Interviewer: What surface does this 93-residue minibinder cover? Its target is a bacterial RelE/ParE family toxin from a type II toxin-antitoxin system.

The target sequence is: MARKTRPISWIKAARKDFEAFPADVQLEAKRALTVIADGVTPDIAKPLKGLGSGISELVLRNRGDAYRVVYALQLDTDIWIIHAFQKKSKRGIQTPKEEIDLVRQRLKRLKEQL

The starting binder is: SLEEEYEKVLKKEIEEFVKAKGKKKKRALADIVAFIIPSLMSKKLSEYFKKNYKKIIEENVKDEEKKKELLELFERVFKENEERYGRMRGRVI

Designer: It covers a helical face, including target Leu27, Lys30, Arg31 and Thr34, while its tail pairs with the target strand around Ile8 and Trp10. All structures and binding outcomes here are computed rather than measured.

Interviewer: Binder phenylalanine 35 to tyrosine and isoleucine 93 to tyrosine: keep or toss?

Designer: Toss; predicted binding worsens greatly. Originally, Phe35 rests on target Leu27, and Ile93 lies against target Trp80 and Leu110. The variant cannot be placed reliably. Larger, more polar side chains may fit these hydrophobic spots poorly, but either substitution could be responsible.

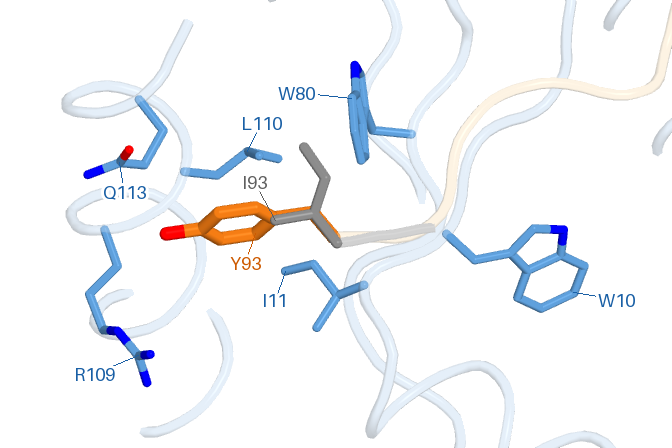
Binder isoleucine 93 (gray) to tyrosine (orange), with target residues including Trp10, Trp80 and Leu110 in blue. Throughout, dashed lines are the polar contacts of just the one model drawn; the text follows the consensus of the predictions, so the two can differ.

Interviewer: With alanine 34 to glutamate and arginine 91 to asparagine, would you call the binder stronger or weaker?

Designer: Much weaker, as modelled. Glu34 touches target Arg31 without alanine's backbone hydrogen bond. Asn91 keeps the backbone bonds to the target strand but loses arginine's salt bridges to target Asp76 and Asp78 and its contact with Trp80. That loss looks costly, though the pair leaves the cause open.

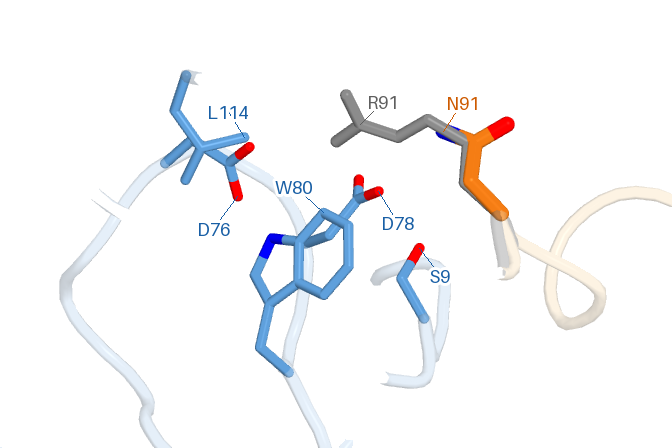
Binder arginine 91 to asparagine, with target Asp76, Asp78 and Trp80.

Interviewer: Does proline 38 to valine make this a better or a worse binder?

Designer: A better binder, by prediction, and it becomes the current lead. Valine meets target Leu27, Lys30 and Arg31, as proline does. Elsewhere, binder Val9 gains contact with target Ala23, while hydrogen bonds to target Lys30 and Arg31 disappear. The contacts hardly explain the gain; perhaps the binder's second helix benefits from the backbone hydrogen bond that proline cannot donate.

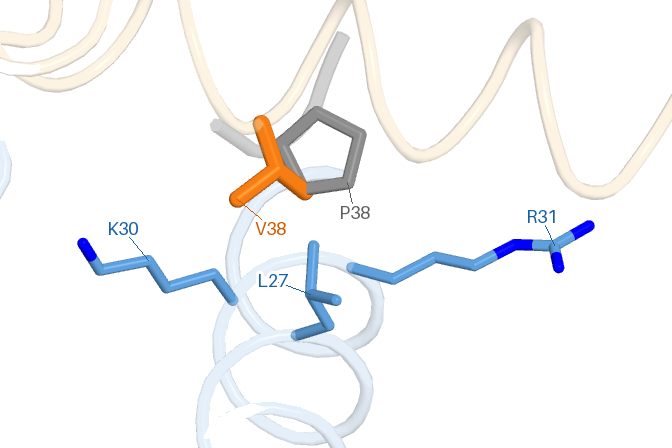
Binder proline 38 to valine, with target Leu27, Lys30 and Arg31.

Interviewer: Would the current lead bind better or worse after isoleucine 93 to histidine?

Designer: Far worse, the prediction says. Isoleucine sits against target Trp80 and Leu110 while its backbone bonds to target Trp10 and Lys12. With histidine, no dependable complex emerges. A polar ring probably replaces that branched hydrocarbon poorly.

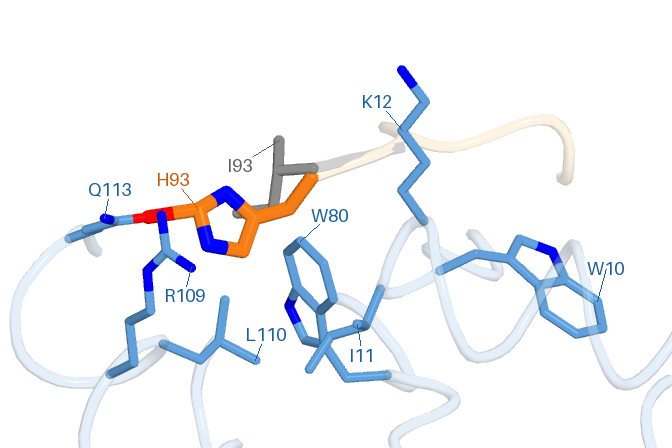
Binder isoleucine 93 to histidine, with target Trp10, Lys12, Trp80 and Leu110.

Interviewer: Arginine 76 to lysine plus valine 92 to glutamate in the binder: keep or toss?

Designer: Either. Predicted binding is about the same, so the current lead stays. Binder position 76 has no stable target contact either way. Glu92 gives up valine's packing against target Trp10 and Arg15, still touches Lys12, and forms a salt bridge with Arg15, possibly an even trade.

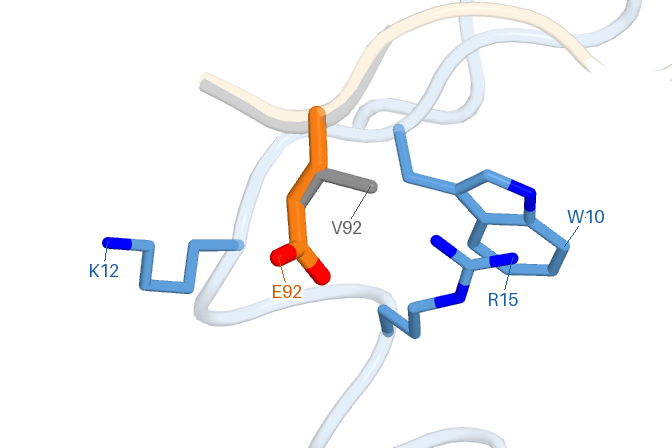
Binder valine 92 to glutamate, with target Trp10, Lys12 and Arg15.

Interviewer: With leucine 2 to alanine and arginine 84 to glutamine, is the binder stronger or weaker?

Designer: Neither; it is predicted to be comparable, and the pair is set aside. Ala2 loses leucine's contact with target Glu19. Gln84 only grazes target Thr5, giving up a salt bridge to target Asp38 but also escaping the like charge of target Arg3. Those effects may cancel.

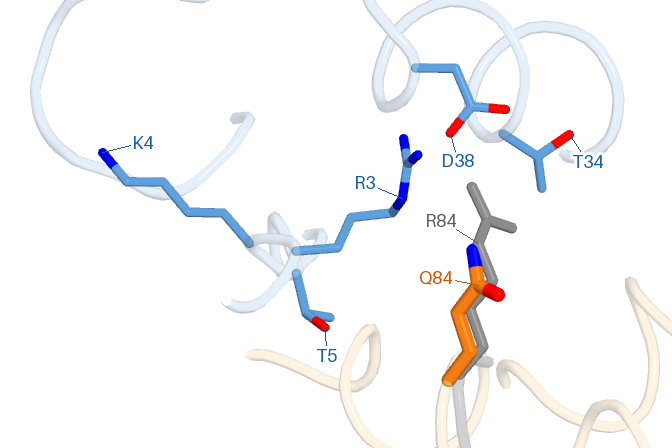
Binder arginine 84 to glutamine, with target Arg3, Thr5 and Asp38.

Interviewer: Does arginine 91 to tyrosine give a better or a worse binder?

Designer: A much worse binder in the model, with no trustworthy bound arrangement. Arginine lies along target Trp80 and pairs with target Asp76 and Asp78. Tyrosine, like asparagine, lacks the positive charge that this acidic patch seems to favor.

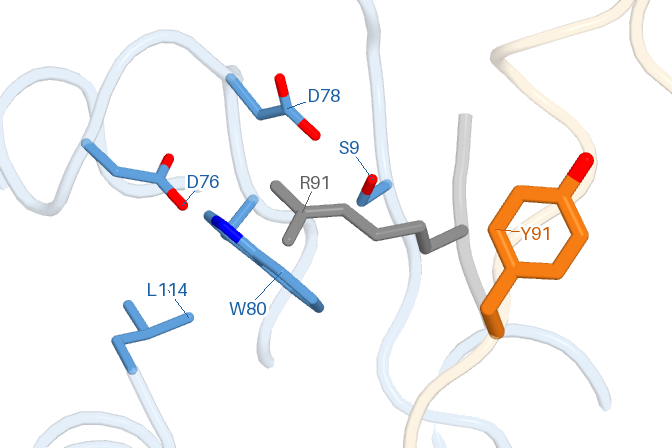
Binder arginine 91 to tyrosine, with target Asp76, Asp78 and Trp80.

Interviewer: Would the binder do better or worse after tyrosine 6 to lysine and isoleucine 93 to valine?

Designer: Far worse, computationally, and its placement becomes uncertain. In the current lead, Tyr6 covers target Ala23, Gln26 and Leu27 and hydrogen-bonds to Gln26. Lysine removes that ring, while valine offers less hydrocarbon than isoleucine for target Trp80 and Leu110. Either or both could matter.

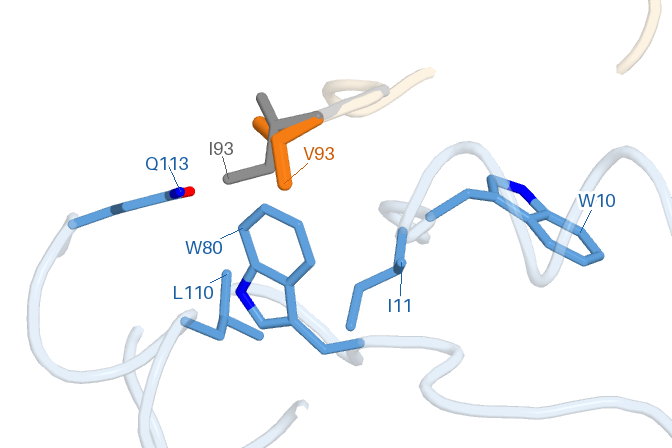
Binder isoleucine 93 to valine, with target Trp10, Trp80 and Leu110.

Interviewer: Binder leucine 2 to arginine with valine 9 to tyrosine: keep or toss?

Designer: Toss; modelled binding worsens. Arg2 retains leucine's contact with target Glu19, adding a salt bridge there and a hydrogen bond to target Gln26, but approaches the target's positive Lys30. Tyr9 keeps valine's contacts with target Asp24 and Leu27 and loses Ala23. Repulsion or bulk may outweigh the new bonds.

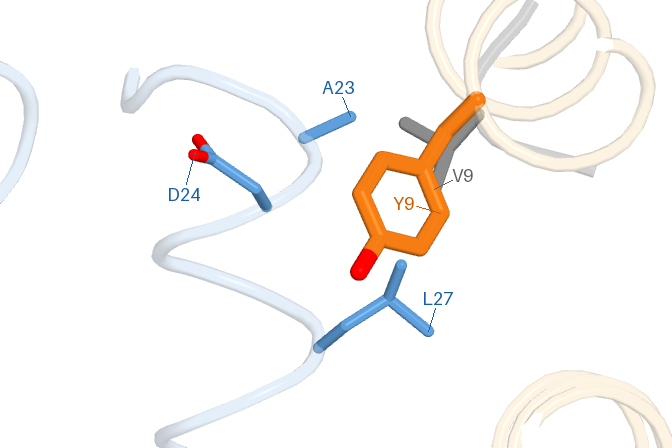
Binder valine 9 to tyrosine, with target Ala23, Asp24 and Leu27.

Interviewer: After glutamate 5 to histidine, would you call the binder stronger or weaker?

Designer: Much weaker, according to the prediction. Glutamate only brushes target Ala23, whereas histidine settles against it. The contacts do not explain this drop.

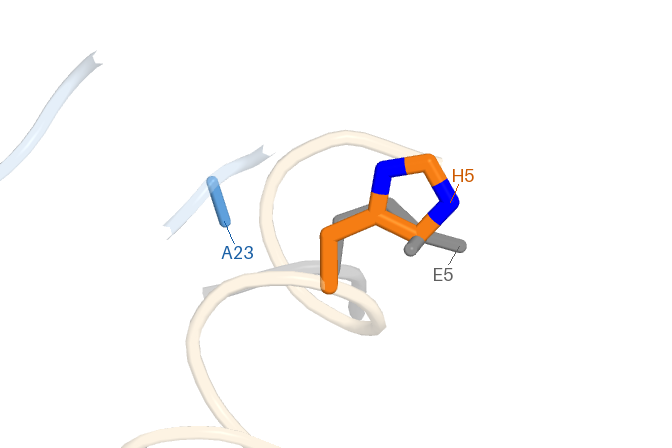
Binder glutamate 5 to histidine, with target Ala23.

Interviewer: Do arginine 84 to lysine and methionine 88 to alanine make a better or a worse binder?

Designer: A far worse binder is expected. Lys84 preserves the salt bridge to target Asp38. Ala88 keeps the backbone bond to target Ile8 but loses methionine's packing against target Thr5, Ile8 and Thr34. Removing that side chain plausibly leaves a gap, although this variant does not isolate its effect.

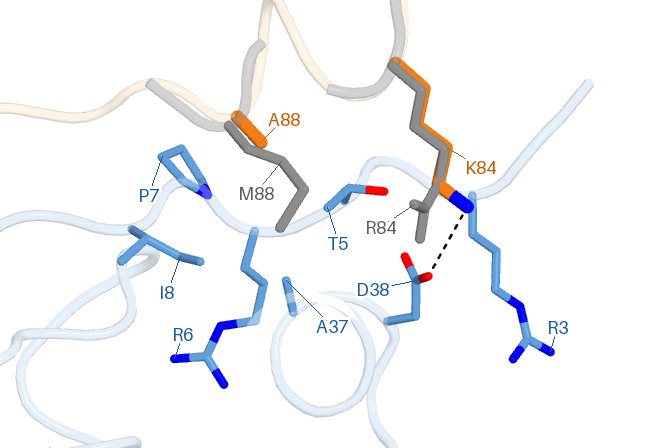
Binder methionine 88 to alanine and arginine 84 to lysine, with target Thr5, Ile8 and Asp38.

Interviewer: Would the current lead bind better or worse after arginine 84 to methionine?

Designer: Neither; predicted binding is similar, and arginine stays. Methionine lies against target Arg3 and Thr5, with neither the Asp38 salt bridge nor a positive charge beside Arg3. As with glutamine, that bridge appears replaceable.

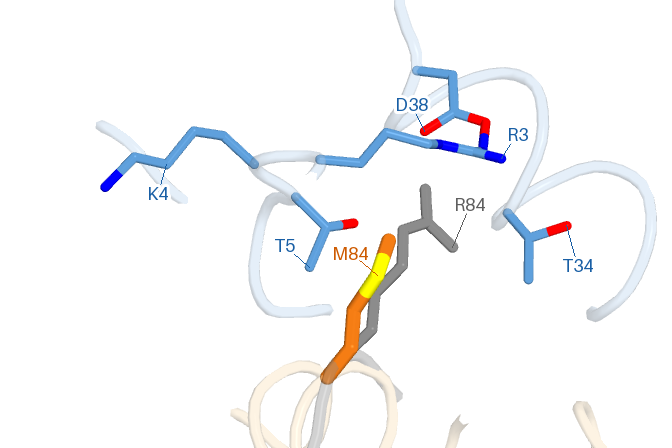
Binder arginine 84 to methionine, with target Arg3, Thr5 and Asp38.

Interviewer: Binder lysine 12 to arginine and alanine 34 to threonine: keep or toss?

Designer: Keep; predicted binding improves, and both join Val38 in the current lead. The lysine has no lasting target contact, but Arg12 forms a salt bridge with target Asp24, perhaps helped by its longer reach. Thr34 touches target Arg31, as alanine does. The bridge is an appealing explanation, but the credit belongs to the pair.

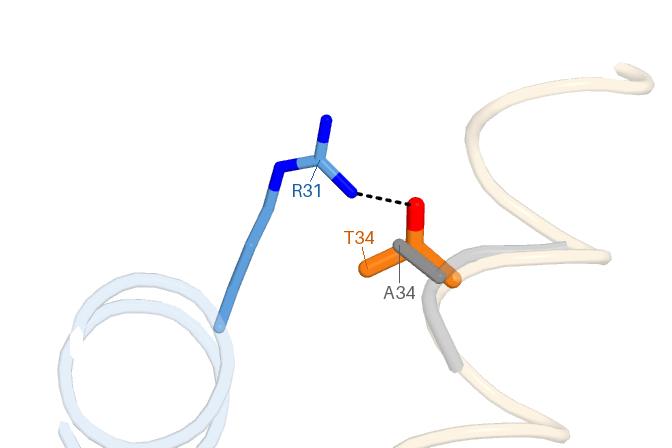
Binder alanine 34 to threonine, with target Arg31.

Interviewer: With tyrosine 85 to threonine, is the binder stronger or weaker?

Designer: Weaker than the current lead, as computed. Tyrosine leans on target Thr34, while threonine, presumably too short, makes no consistent contact. Binder Met88 also trades its packing against target Ile8 for Ala37, suggesting that the ring helps position it.

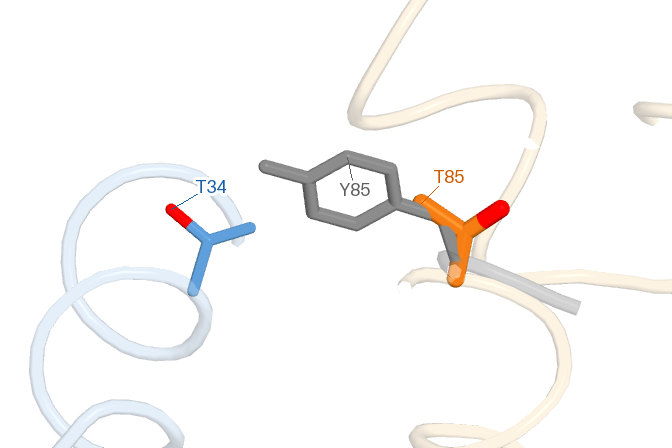
Binder tyrosine 85 to threonine, with target Thr34.

Interviewer: Does methionine 88 to tyrosine turn it into a better or a worse binder?

Designer: A much worse binder, by prediction. Tyrosine keeps methionine's contacts, adds target Ala37 and hydrogen-bonds to target Asp38, but binder Tyr85 loses its contact with target Thr34. A rigid ring may crowd its neighbor where flexible methionine fits.

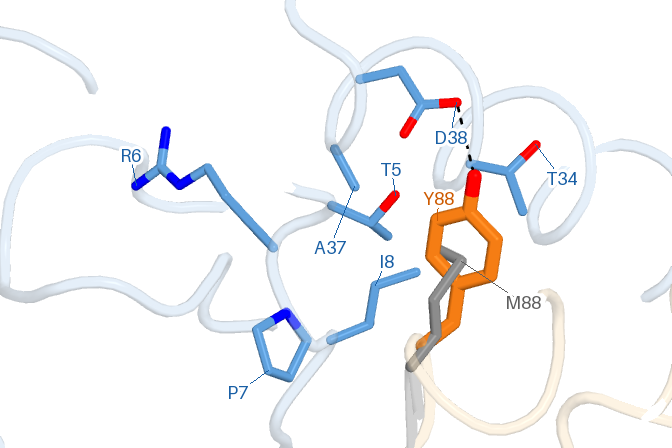
Binder methionine 88 to tyrosine, with target Ile8, Thr34, Ala37 and Asp38.

Interviewer: Would binding be better or worse after binder threonine 34 to glutamate?

Designer: Neither; it is expected to be similar, so threonine stays. Glutamate maintains the contact with target Arg31 and adds a salt bridge, whose benefit may be offset by the cost of shedding water. This tolerance points toward Asn91 as the problem in the earlier variant with Glu34, although the background differs.

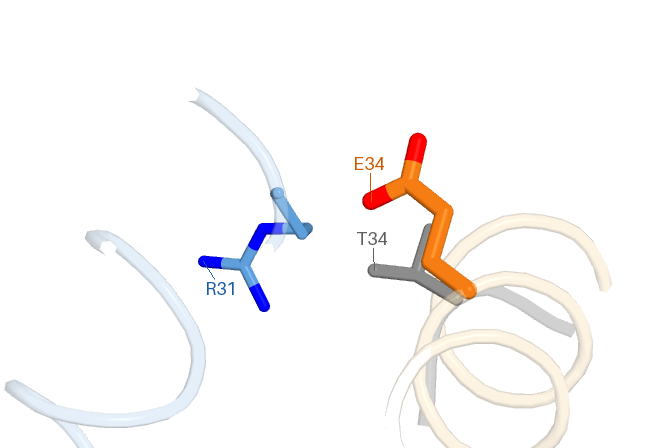
Binder threonine 34 to glutamate, with target Arg31.

Interviewer: Binder tyrosine 6 to arginine: keep or toss?

Designer: Toss; predicted binding worsens sharply, leaving no convincing bound position. Tyrosine supplies a broad ring against target Ala23, Gln26 and Leu27, plus a hydrogen bond to Gln26. Arginine, like lysine, probably covers that patch poorly and could be repelled by target Lys30.

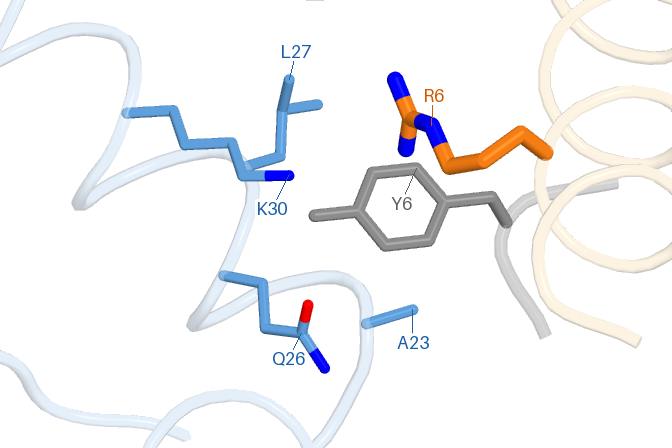
Binder tyrosine 6 to arginine, with target Ala23, Gln26, Leu27 and Lys30.

Interviewer: Which design comes out best overall?

Designer: The one combining proline 38 to valine, lysine 12 to arginine and alanine 34 to threonine. It is predicted to bind far better than the starting design, with a confidently modelled interface.

Its sequence is: SLEEEYEKVLKREIEEFVKAKGKKKKRALADIVTFIIVSLMSKKLSEYFKKNYKKIIEENVKDEEKKKELLELFERVFKENEERYGRMRGRVI

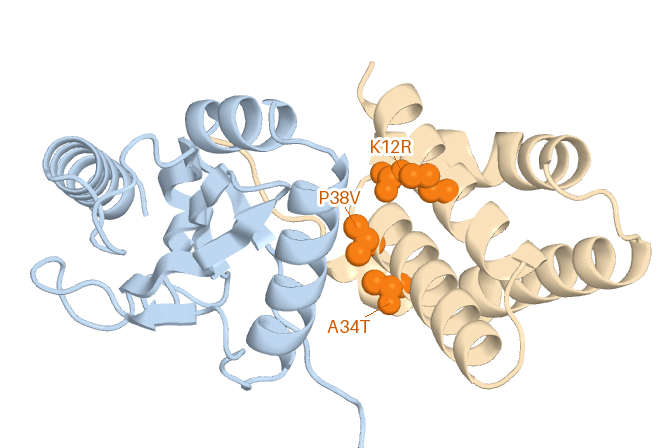
The whole final complex, with the target pale blue, the binder pale orange and the substituted side chains Arg12, Thr34 and Val38 as orange spheres.

Interviewer: What does this target want from a binder?

Designer: The predictions favor backbone pairing with the target strand through binder positions 88, 90, 91 and 93, supported by closely fitting side chains. That means flexible methionine at 88, arginine at 91 for target Asp76 and Asp78, and hydrophobic isoleucine at 93 for target Trp80 and Leu110.

On the helical face, they favor tyrosines at binder positions 6 and 85, and valine over proline at 38, which joins Val9 and Phe35 around target Leu27. Binder Arg12, facing target Asp24, is favored together with binder Thr34. Binder positions 34, 84 and 92 appear more forgiving.

They disfavor positive charge at binder position 6, histidine at 5, a short side chain at 85, a bulky ring at 88, neutral replacements at 91 and polar rings at 93. Extra contacts alone do not reliably improve predicted binding, so preserving the existing fit comes first.